# Reading a nanobody interface on a phage connector protein

The starting design is a 113-residue nanobody modelled against a largely helical, acidic face of the phage gp6-like head-tail connector protein from Eubacteriales.

Target: MLLNKIKLSLRVDDTDLDEDIQDAIDAAVADLQLSGIIKSKIVDTDPLIVRAIKTFCKAEFSSDDKEANRYRECYDMLKTHLSLSTDYNTEVVTP

Starting nanobody: DVQLVESGGGLVQPGGSLRLSCAASESFFRGRPWAWYRQGPGEQRELVAVIFSTGYTKYADSVKGRFTISRDNAKNMVYLLMSNLRPEDTAVYYCNRRNQDPWGQGTQVTVSS

Here is the predicted structure of the unmutated complex.
């Protein structure tokens, strides 16, 4: 489950922030779709998708503005690269 | 470093409406999520609504369809439009960048006949 992967990256051990983190995951997924990434490609088994969502969440939850801005720039760069890739912006059609 | 000033609360009758405002002194306002929380008498502070930097919004089930969160990035303002208010909405309302210090003083909303 993607929530647990994100919690590990944020070093969160308890459940106090679970809803907040899930909300951020949902926001990241929505943003990736808006950029043109096909919904069926936004899966928690793809390490690049997971990295994009982790980076988004690190930006949203960082207490330091410089760190938050750095993570957001990394997220934006990765989102742009994924959105321009035919692996991510083209629906796979069953033959 | 972050200073938060909530305003717009007051006493209203059930079914009424209020618009809360939050002025935030924040150099990275547009890159952050902003949220409204509330705390009723004897209750824990709970998330009411959140708006992310991308414009994505999420609401607590108890306020869906009645409350609308919005932001004005040019003015560093966050708003909560509350409609069809109920007595159980009575609380002190706080804006915050997702459960982080510091917190403002909040603004009291009281829904009573």
């Amino acid at each position: 489950m993607l929530l647990n992967k994100i919690k590990l990256s944020l070093r969160v051990d308890d459940t106090d922030l679970d809803e907040d983190i899930q909300d951020a995951i949902d926001a990241a997924v929505a943003d990736l779709q808006l950029s043109g990434i096909i919904k069926s490609k936004i899966v928690d088994t793809d390490p690049l998708i997971v990295r994009a969502i982790k980076t988004f969440c690190k930006a949203e939850f960082s207490s330091d503005d410089k760190e938050a801005n750095r993570y957001r720039e990394c997220y934006d760069m990765l989102k742009t690269h994924l959105s321009l890739s035919t692996d991510y912006n083209t629906e796979v059609v069953t033959p | 470093d972050v200073q938060l000033v909530e305003s717009g609360g007051g006493l209203v009758q059930p079914g009424g409406s209020l618009r809360l405002s939050c002025a935030a002194s924040e150099s990275f306002f547009r890159g952050r999520p902003w949220a409204w929380y509330r705390q009723g008498p004897g209750e824990q502070r709970e998330l009411v609504a959140v708006i992310f930097s991308t414009g994505y919004t999420k609401y607590a089930d108890s306020v869906k369809g009645r409350f609308t969160i919005s932001r004005d990035n040019a003015k560093n303002m966050v708003y909560l439009l509350m409609s069809n208010l109920r007595p159980e909405d009575t609380a002190v309302y706080y804006c915050n960048r997702r459960n982080q210090d510091p917190w403002g003083q909040g603004t009291q909303v009281t829904v009573s006949s």

Numbering is sequential along each chain, not by an antibody scheme. In the nanobody's CDR1 loop, S27, F28 and R32 gather around the target's D65, as does R97 from CDR3. CDR2 lies along the target helix bearing D23, A27 and D31, while CDR3's R98 reaches the target's D20.

Every structure here is computed, and every verdict on binding comes from prediction rather than measurement. Substitutions are always in the nanobody, and each variant is compared with the parent sequence, the best design so far.

## R98K

Q: What happens when lysine replaces arginine in CDR3?

A: R98K comes out behind in the prediction. R98 packs against the target's D20 and forms a salt bridge with it, whereas the variant has no reliable pose. Lysine keeps the charge, so arginine's reach or broad hydrogen-bonding tip may matter.

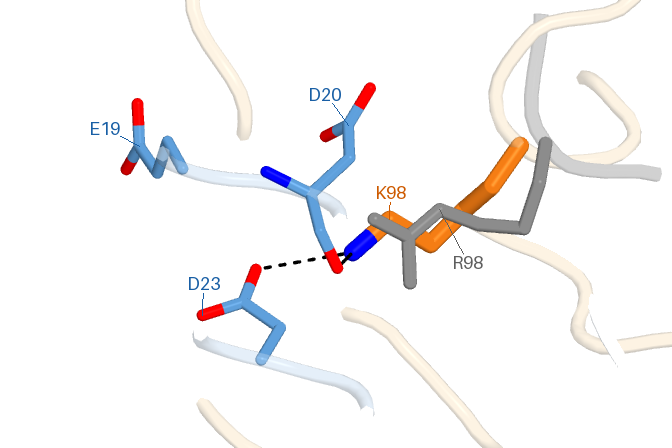
R98K near the target's E19, D20 and D23, with the old side chain gray, the new one orange and target residues blue. In every panel, a dashed line is a polar contact in that particular model; the description keeps to bonds found in a majority of the models.

## Y56E

Q: How does glutamate fare in place of this CDR2 tyrosine?

A: The prediction puts Y56E behind. The tyrosine lies across the target's D26, A27 and A30, and the variant cannot be placed confidently. Trading a broad ring for a negative charge probably suits this acidic helix poorly.

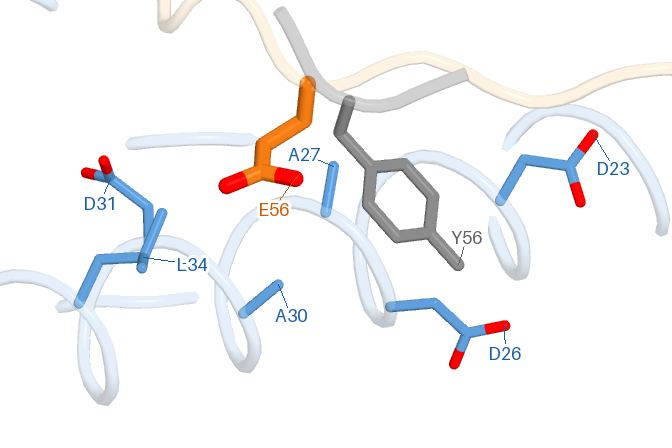
Y56E beside the target's D26, A27 and A30.

## R32K and S53L

Q: What about lysine in CDR1 together with leucine in CDR2?

A: The pair comes out behind. R32 makes a salt bridge with the target's D65 and a hydrogen bond to its S62 backbone, while S53 hydrogen-bonds to the target's R72. Leucine's side chain cannot make that bond, but with no trustworthy pose, neither substitution can be singled out.

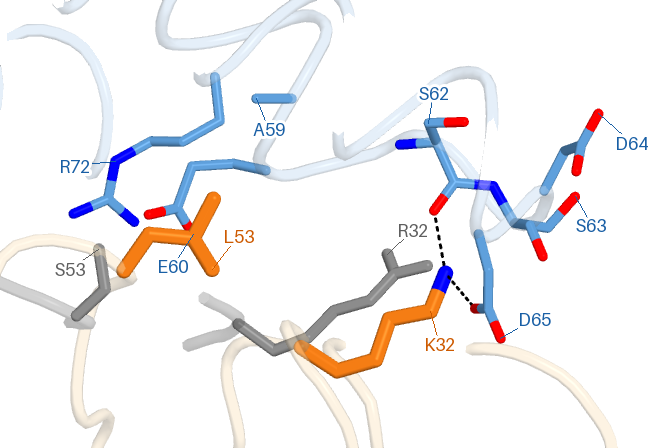
R32K and S53L with the target's S62, D65 and R72.

## K58N and Q100Y

Q: How do asparagine in CDR2 and tyrosine in CDR3 fare?

A: This variant falls behind in the prediction. K58 forms a salt bridge with the target's D23, while Q100 only grazes target residues E60 to S63. The new pose is uncertain, and the lost charge is a plausible but unisolated cause.

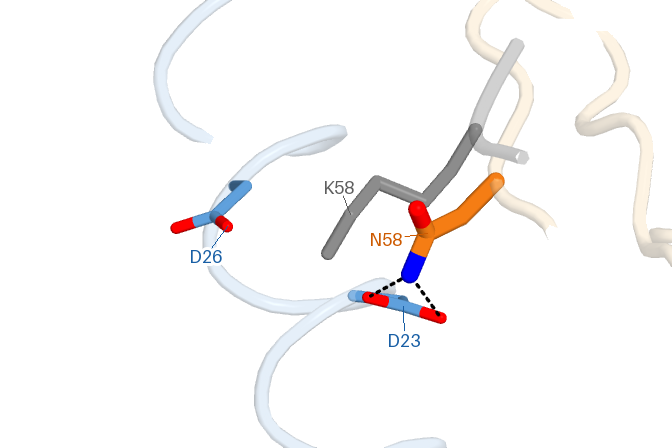
K58N near the target's D23 and D26.

## F52H

Q: What does histidine do in place of phenylalanine in CDR2?

A: F52H comes out ahead in the prediction. Phenylalanine packs against the target's D23, A24, A27 and F56. Histidine trades the F56 contact for E60 and hydrogen-bonds to both D23 and E60, while the nanobody's R98 gains a salt bridge to D23. A polar ring seems to suit a site flanked by carboxylates. H52 joins the parent sequence.

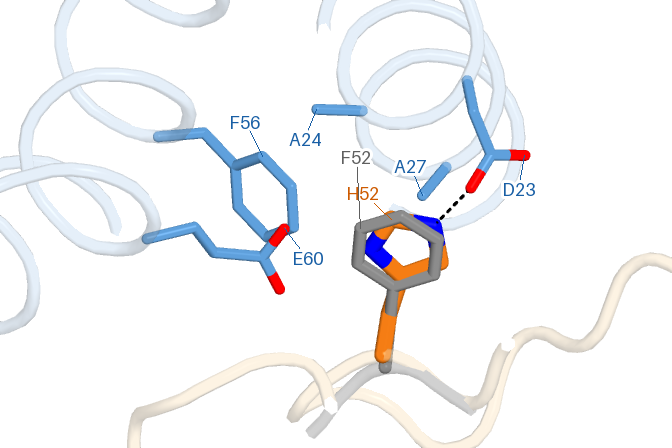
F52H among the target's D23, A24, A27, F56 and E60.

## R32Y and Y56G

Q: What if CDR1 gains a tyrosine while CDR2 loses one?

A: Together they come out behind. Y32 replaces arginine's bonds with a hydrogen bond to the target's D65 and packing on D65 and A68. G56 gives up the tyrosine's hold on the target helix. In CDR3, R97 gains a bond to the target's S62 backbone, and R98 exchanges its D20 salt bridge for packing on F61. The missing ring may be the cost, though the effects are mixed together.

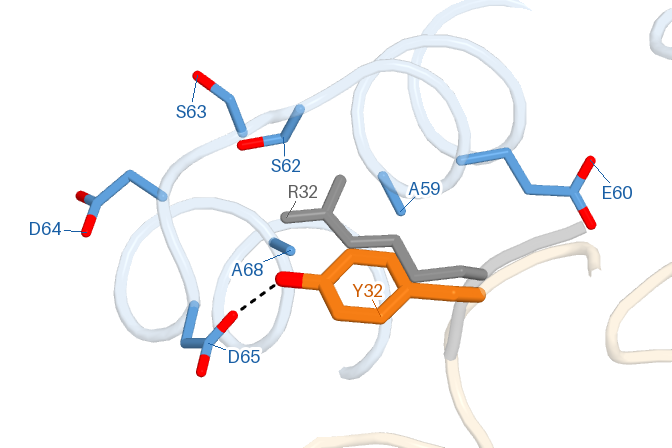
R32Y near the target's S62, D65 and A68.

## F28H

Q: How does histidine fare at this CDR1 phenylalanine?

A: Here the prediction places the variant behind. F28 rests on the target's D65, A68 and N69. H28 loses N69 and adds no hydrogen bond, suggesting that the larger ring covers this patch better.

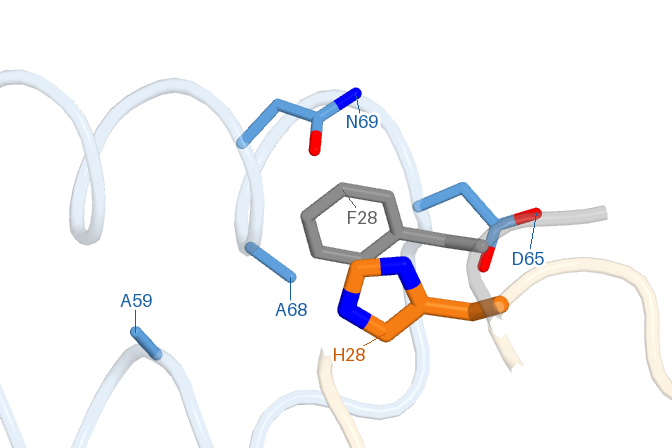
F28H against the target's D65, A68 and N69.

## S53T and N99S

Q: What follows from conservative substitutions in CDR2 and CDR3?

A: They come out behind. S53 hydrogen-bonds to the target's R72, while N99 only brushes the target's L17 and D20. Threonine's extra methyl may crowd the site, but the variant has no dependable pose to confirm that.

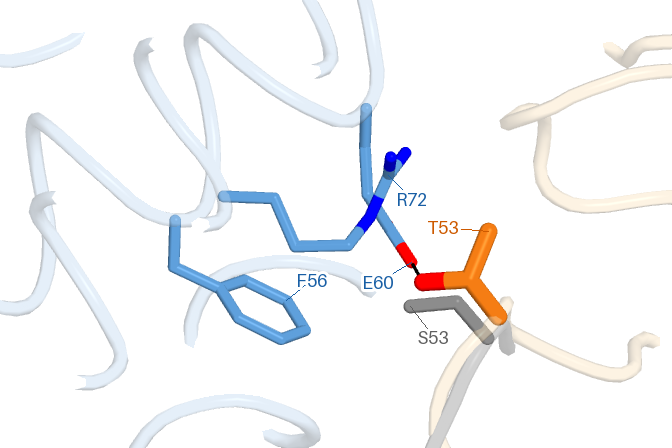
S53T near the target's F56, E60 and R72.

## Q100G

Q: What happens when this CDR3 side chain is removed?

A: Q100G comes out level in the prediction. Glutamine merely skims the target's F61 and glycine makes no lasting contact, so the side chain appears dispensable. The parent sequence stays.

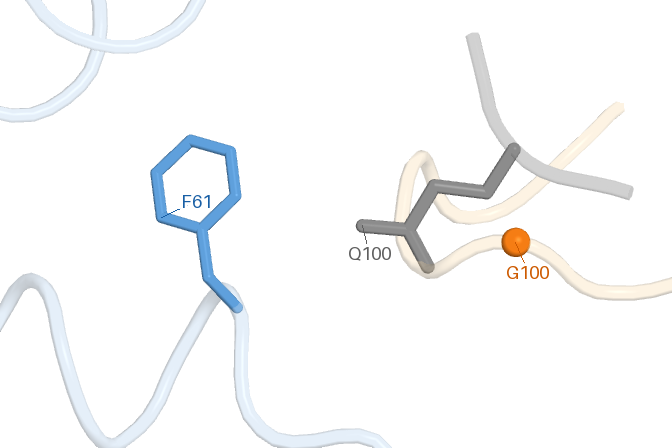
Q100G near the target's F61.

## E26R

Q: What does reversing a charge in CDR1 do?

A: The prediction is about even. E26R removes a like charge near the target's D65, but arginine hardly reaches that residue, and the nanobody's S27 loses its hydrogen bond to it. These effects may cancel, and E26 stays.

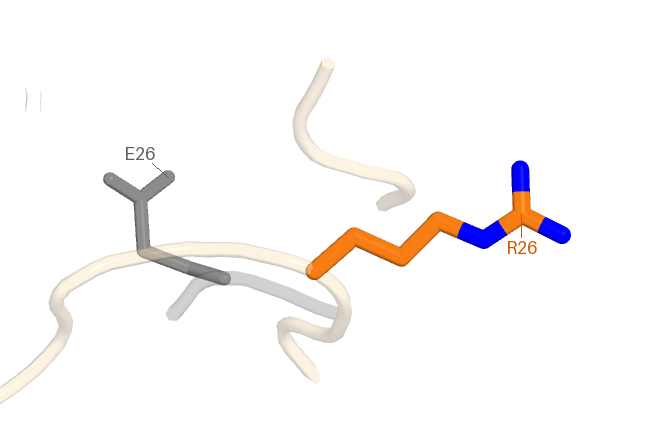
E26R, with the old binder laid onto the new pose and no target residue close enough to draw.

## G31L and T54V

Q: How do leucine in CDR1 and valine in CDR2 fare together?

A: This pair comes out ahead. G31 has no steady contact, whereas L31 packs on the target's A68, N69 and R72. V54 keeps threonine's contacts with the target's D31 and F56 and adds A27. The added nonpolar packing seems to outweigh losing S27's bond to the target's D65, F28's contact with A68 and R98's bridge to D23. Both substitutions enter the parent sequence and share the credit.

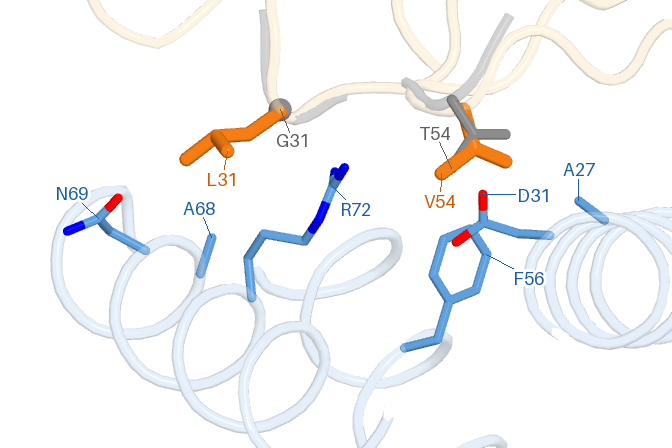
T54V and G31L with the target's A27, D31, F56, A68, N69 and R72.

## S27E and R30Y

Q: What about glutamate and tyrosine in CDR1?

A: The variant draws level and is not kept. S27 only grazes the target's D65, and E27 makes no steady contact. R30 brushes the target's N69 and R72, and Y30 just N69. Little contact is at stake either way.

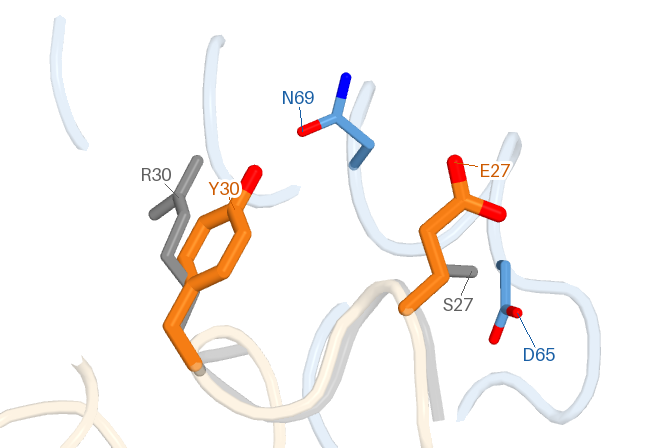
R30Y and S27E near the target's D65 and N69.

## H52F and V54T

Q: What if these CDR2 positions return to their starting residues?

A: The reversal comes out behind in the prediction. F52 still packs on the target's D23, A24 and A27 but loses histidine's packing and hydrogen bond at E60. T54 loses the target's A27, and S53's backbone bond to E60 also disappears. This fits the earlier gain from histidine, without isolating valine's part.

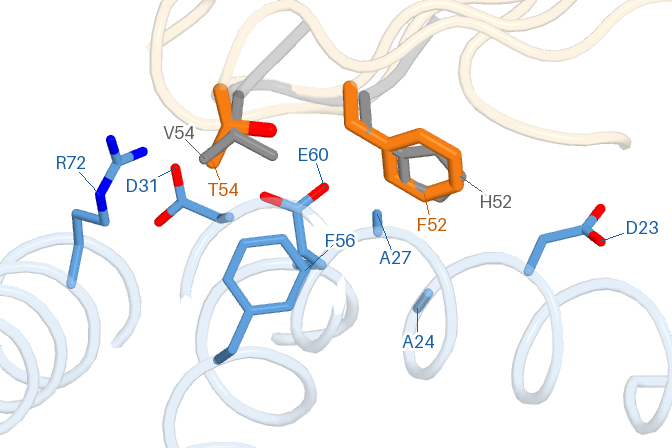
H52F and V54T with the target's D23, A27, F56 and E60.

## H52G

Q: How does glycine fare at this CDR2 position?

A: H52G lands far behind in the prediction. It removes the ring that packs among the target's D23, A24, A27 and E60, along with the bond to E60, and no convincing pose remains. Histidine appears to anchor the loop.

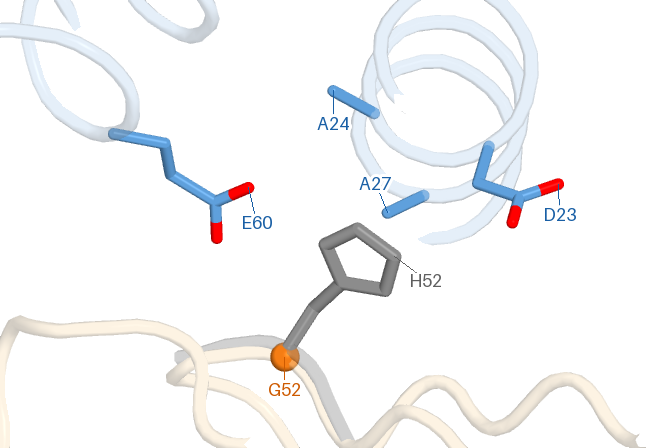
H52G laid onto the earlier design's pose, near the target's D23, A24, A27 and E60.

## F28Y

Q: What does adding a hydroxyl to this CDR1 ring do?

A: F28Y comes out even with the parent sequence, which keeps F28. Both rings pack on the target's D65 and N69, and the hydroxyl finds no new bond.

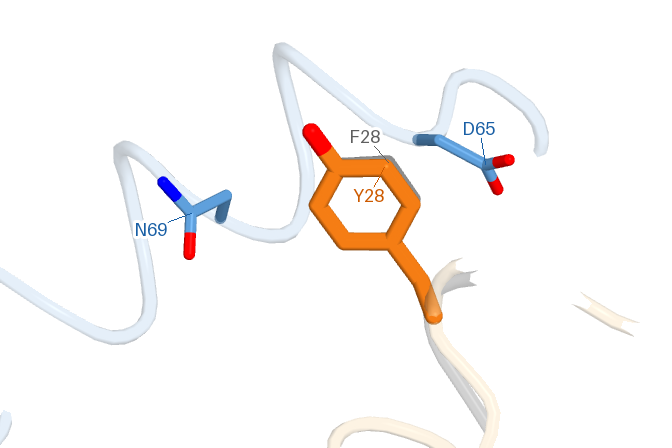
F28Y against the target's D65 and N69.

## S53H and R98F

Q: How do new rings in CDR2 and CDR3 fare?

A: The prediction leaves this variant far behind. S53 hydrogen-bonds to the target's E60 and R72, while R98 now only skims the target's D20, E60 and F61. No reliable pose emerges. Crowding at position 53 would fit the leucine and threonine results, but losing arginine could also contribute.

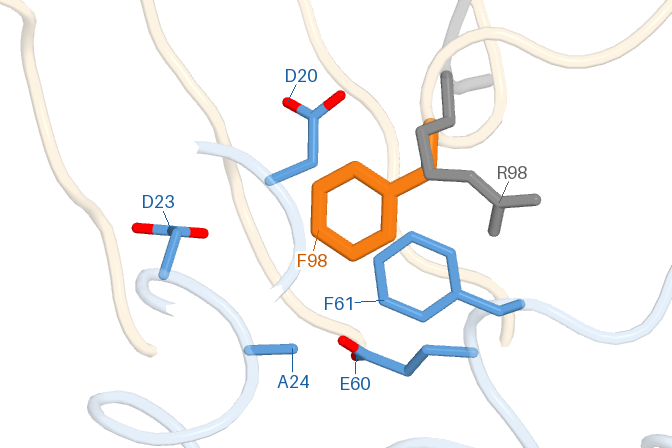
R98F near the target's D20, E60 and F61.

## R30S and L31H

Q: What about serine and histidine side by side in CDR1?

A: They come out behind. S30, like R30, barely meets the target. H31 gains a hydrogen bond to the target's N69 and still packs on R72, but loses leucine's packing on A68 and N69. Nonpolar coverage may be worth more here than that bond.

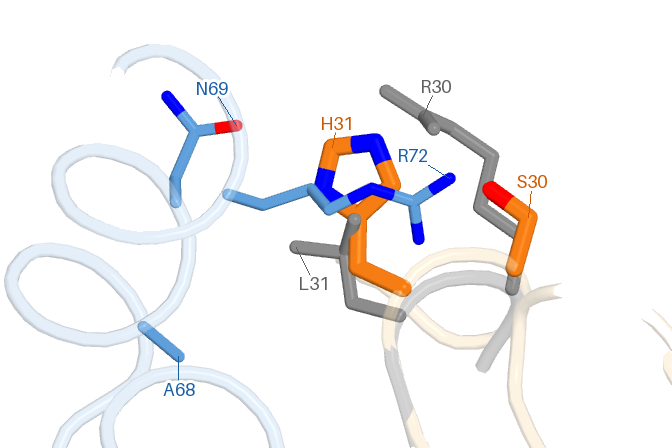
L31H and R30S by the target's A68, N69 and R72.

## L31F and R32Q

Q: What follows from phenylalanine and glutamine in CDR1?

A: The prediction is essentially unchanged, and neither is kept. F31 covers the same target residues as leucine. Q32 loses arginine's bonds to the target's D65 and S62, only grazing E60 and S62, and F28 slips off the target's N69. The contacts do not explain why these losses cost so little.

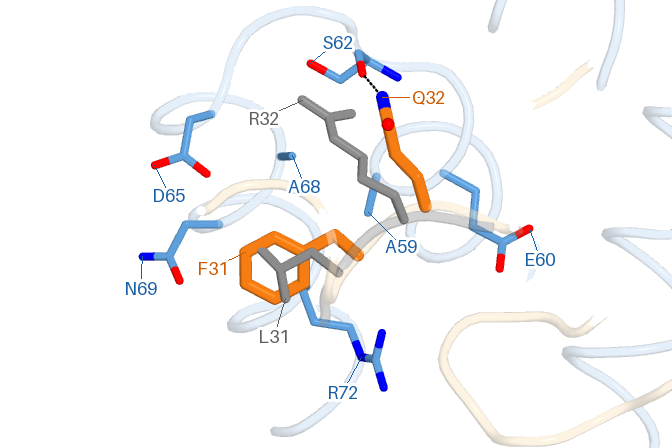
L31F and R32Q with the target's S62, D65, A68, N69 and R72.

## R32Y

Q: How does this CDR1 tyrosine fare on its own?

A: R32Y comes out ahead in the prediction and is kept. Arginine's salt bridge to the target's D65 gives way to a hydrogen bond plus packing on D65 and A68. The nanobody's R97 picks up the bond to the target's S62 backbone that R32 gives up. Tyrosine apparently offers both a polar partner and surface coverage. This points to Y56G as the earlier liability, although the parent sequence has since changed.

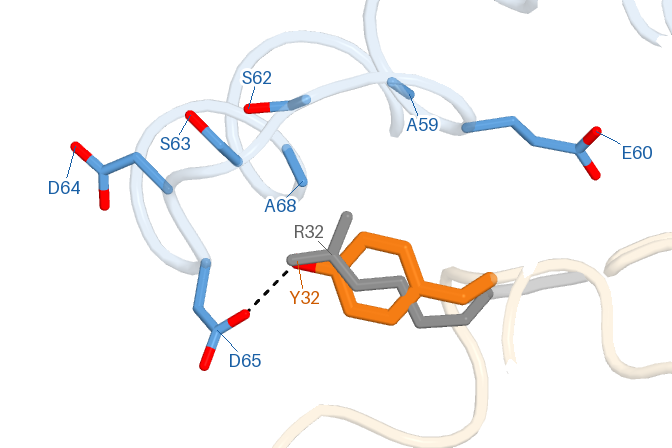
R32Y beside the target's S62, D65 and A68.

## What this target wants

The best design carries G31L, R32Y, F52H and T54V. It comes out far ahead of the start in the prediction, with a confidently modelled interface.

Final nanobody: DVQLVESGGGLVQPGGSLRLSCAASESFFRLYPWAWYRQGPGEQRELVAVIHSVGYTKYADSVKGRFTISRDNAKNMVYLLMSNLRPEDTAVYYCNRRNQDPWGQGTQVTVSS

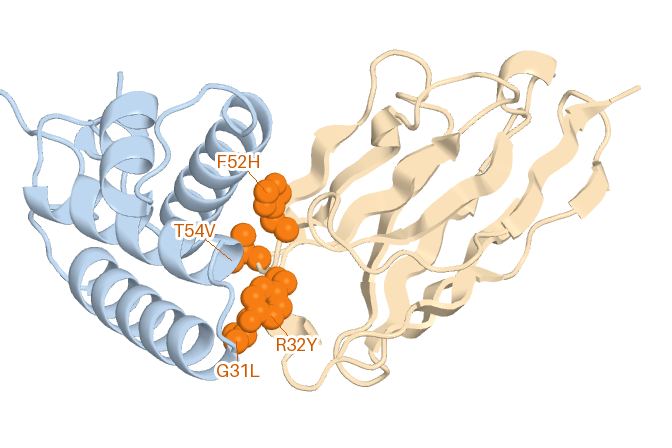
The final complex, with the target pale blue, the binder pale orange and side chains that differ from the start as orange spheres.

In CDR2, the predictions favor histidine at 52, a ring that packs while bonding to the target's E60. Around it they favor small serine at 53, valine at 54, tyrosine at 56 over the target's alanines, and lysine at 58 facing its D23. The evidence for 53, 54 and 58 comes only from paired substitutions.

In CDR1, they favor covering the target's D65, A68, N69 and R72 with phenylalanine or tyrosine at 28, a bulky nonpolar residue at 31 and tyrosine at 32. In CDR3, arginine at 98 is worth retaining, although its salt bridges do not persist. Nanobody positions 26, 27, 30 and 100 appear more tolerant.

The predictions discourage removing the rings at 52 or 56, enlarging 53, and placing histidine at 28 or, less certainly, 31. Acidic as this face is, the modelled gains come with closer packing and well-placed hydrogen bonds, without any added positive residue.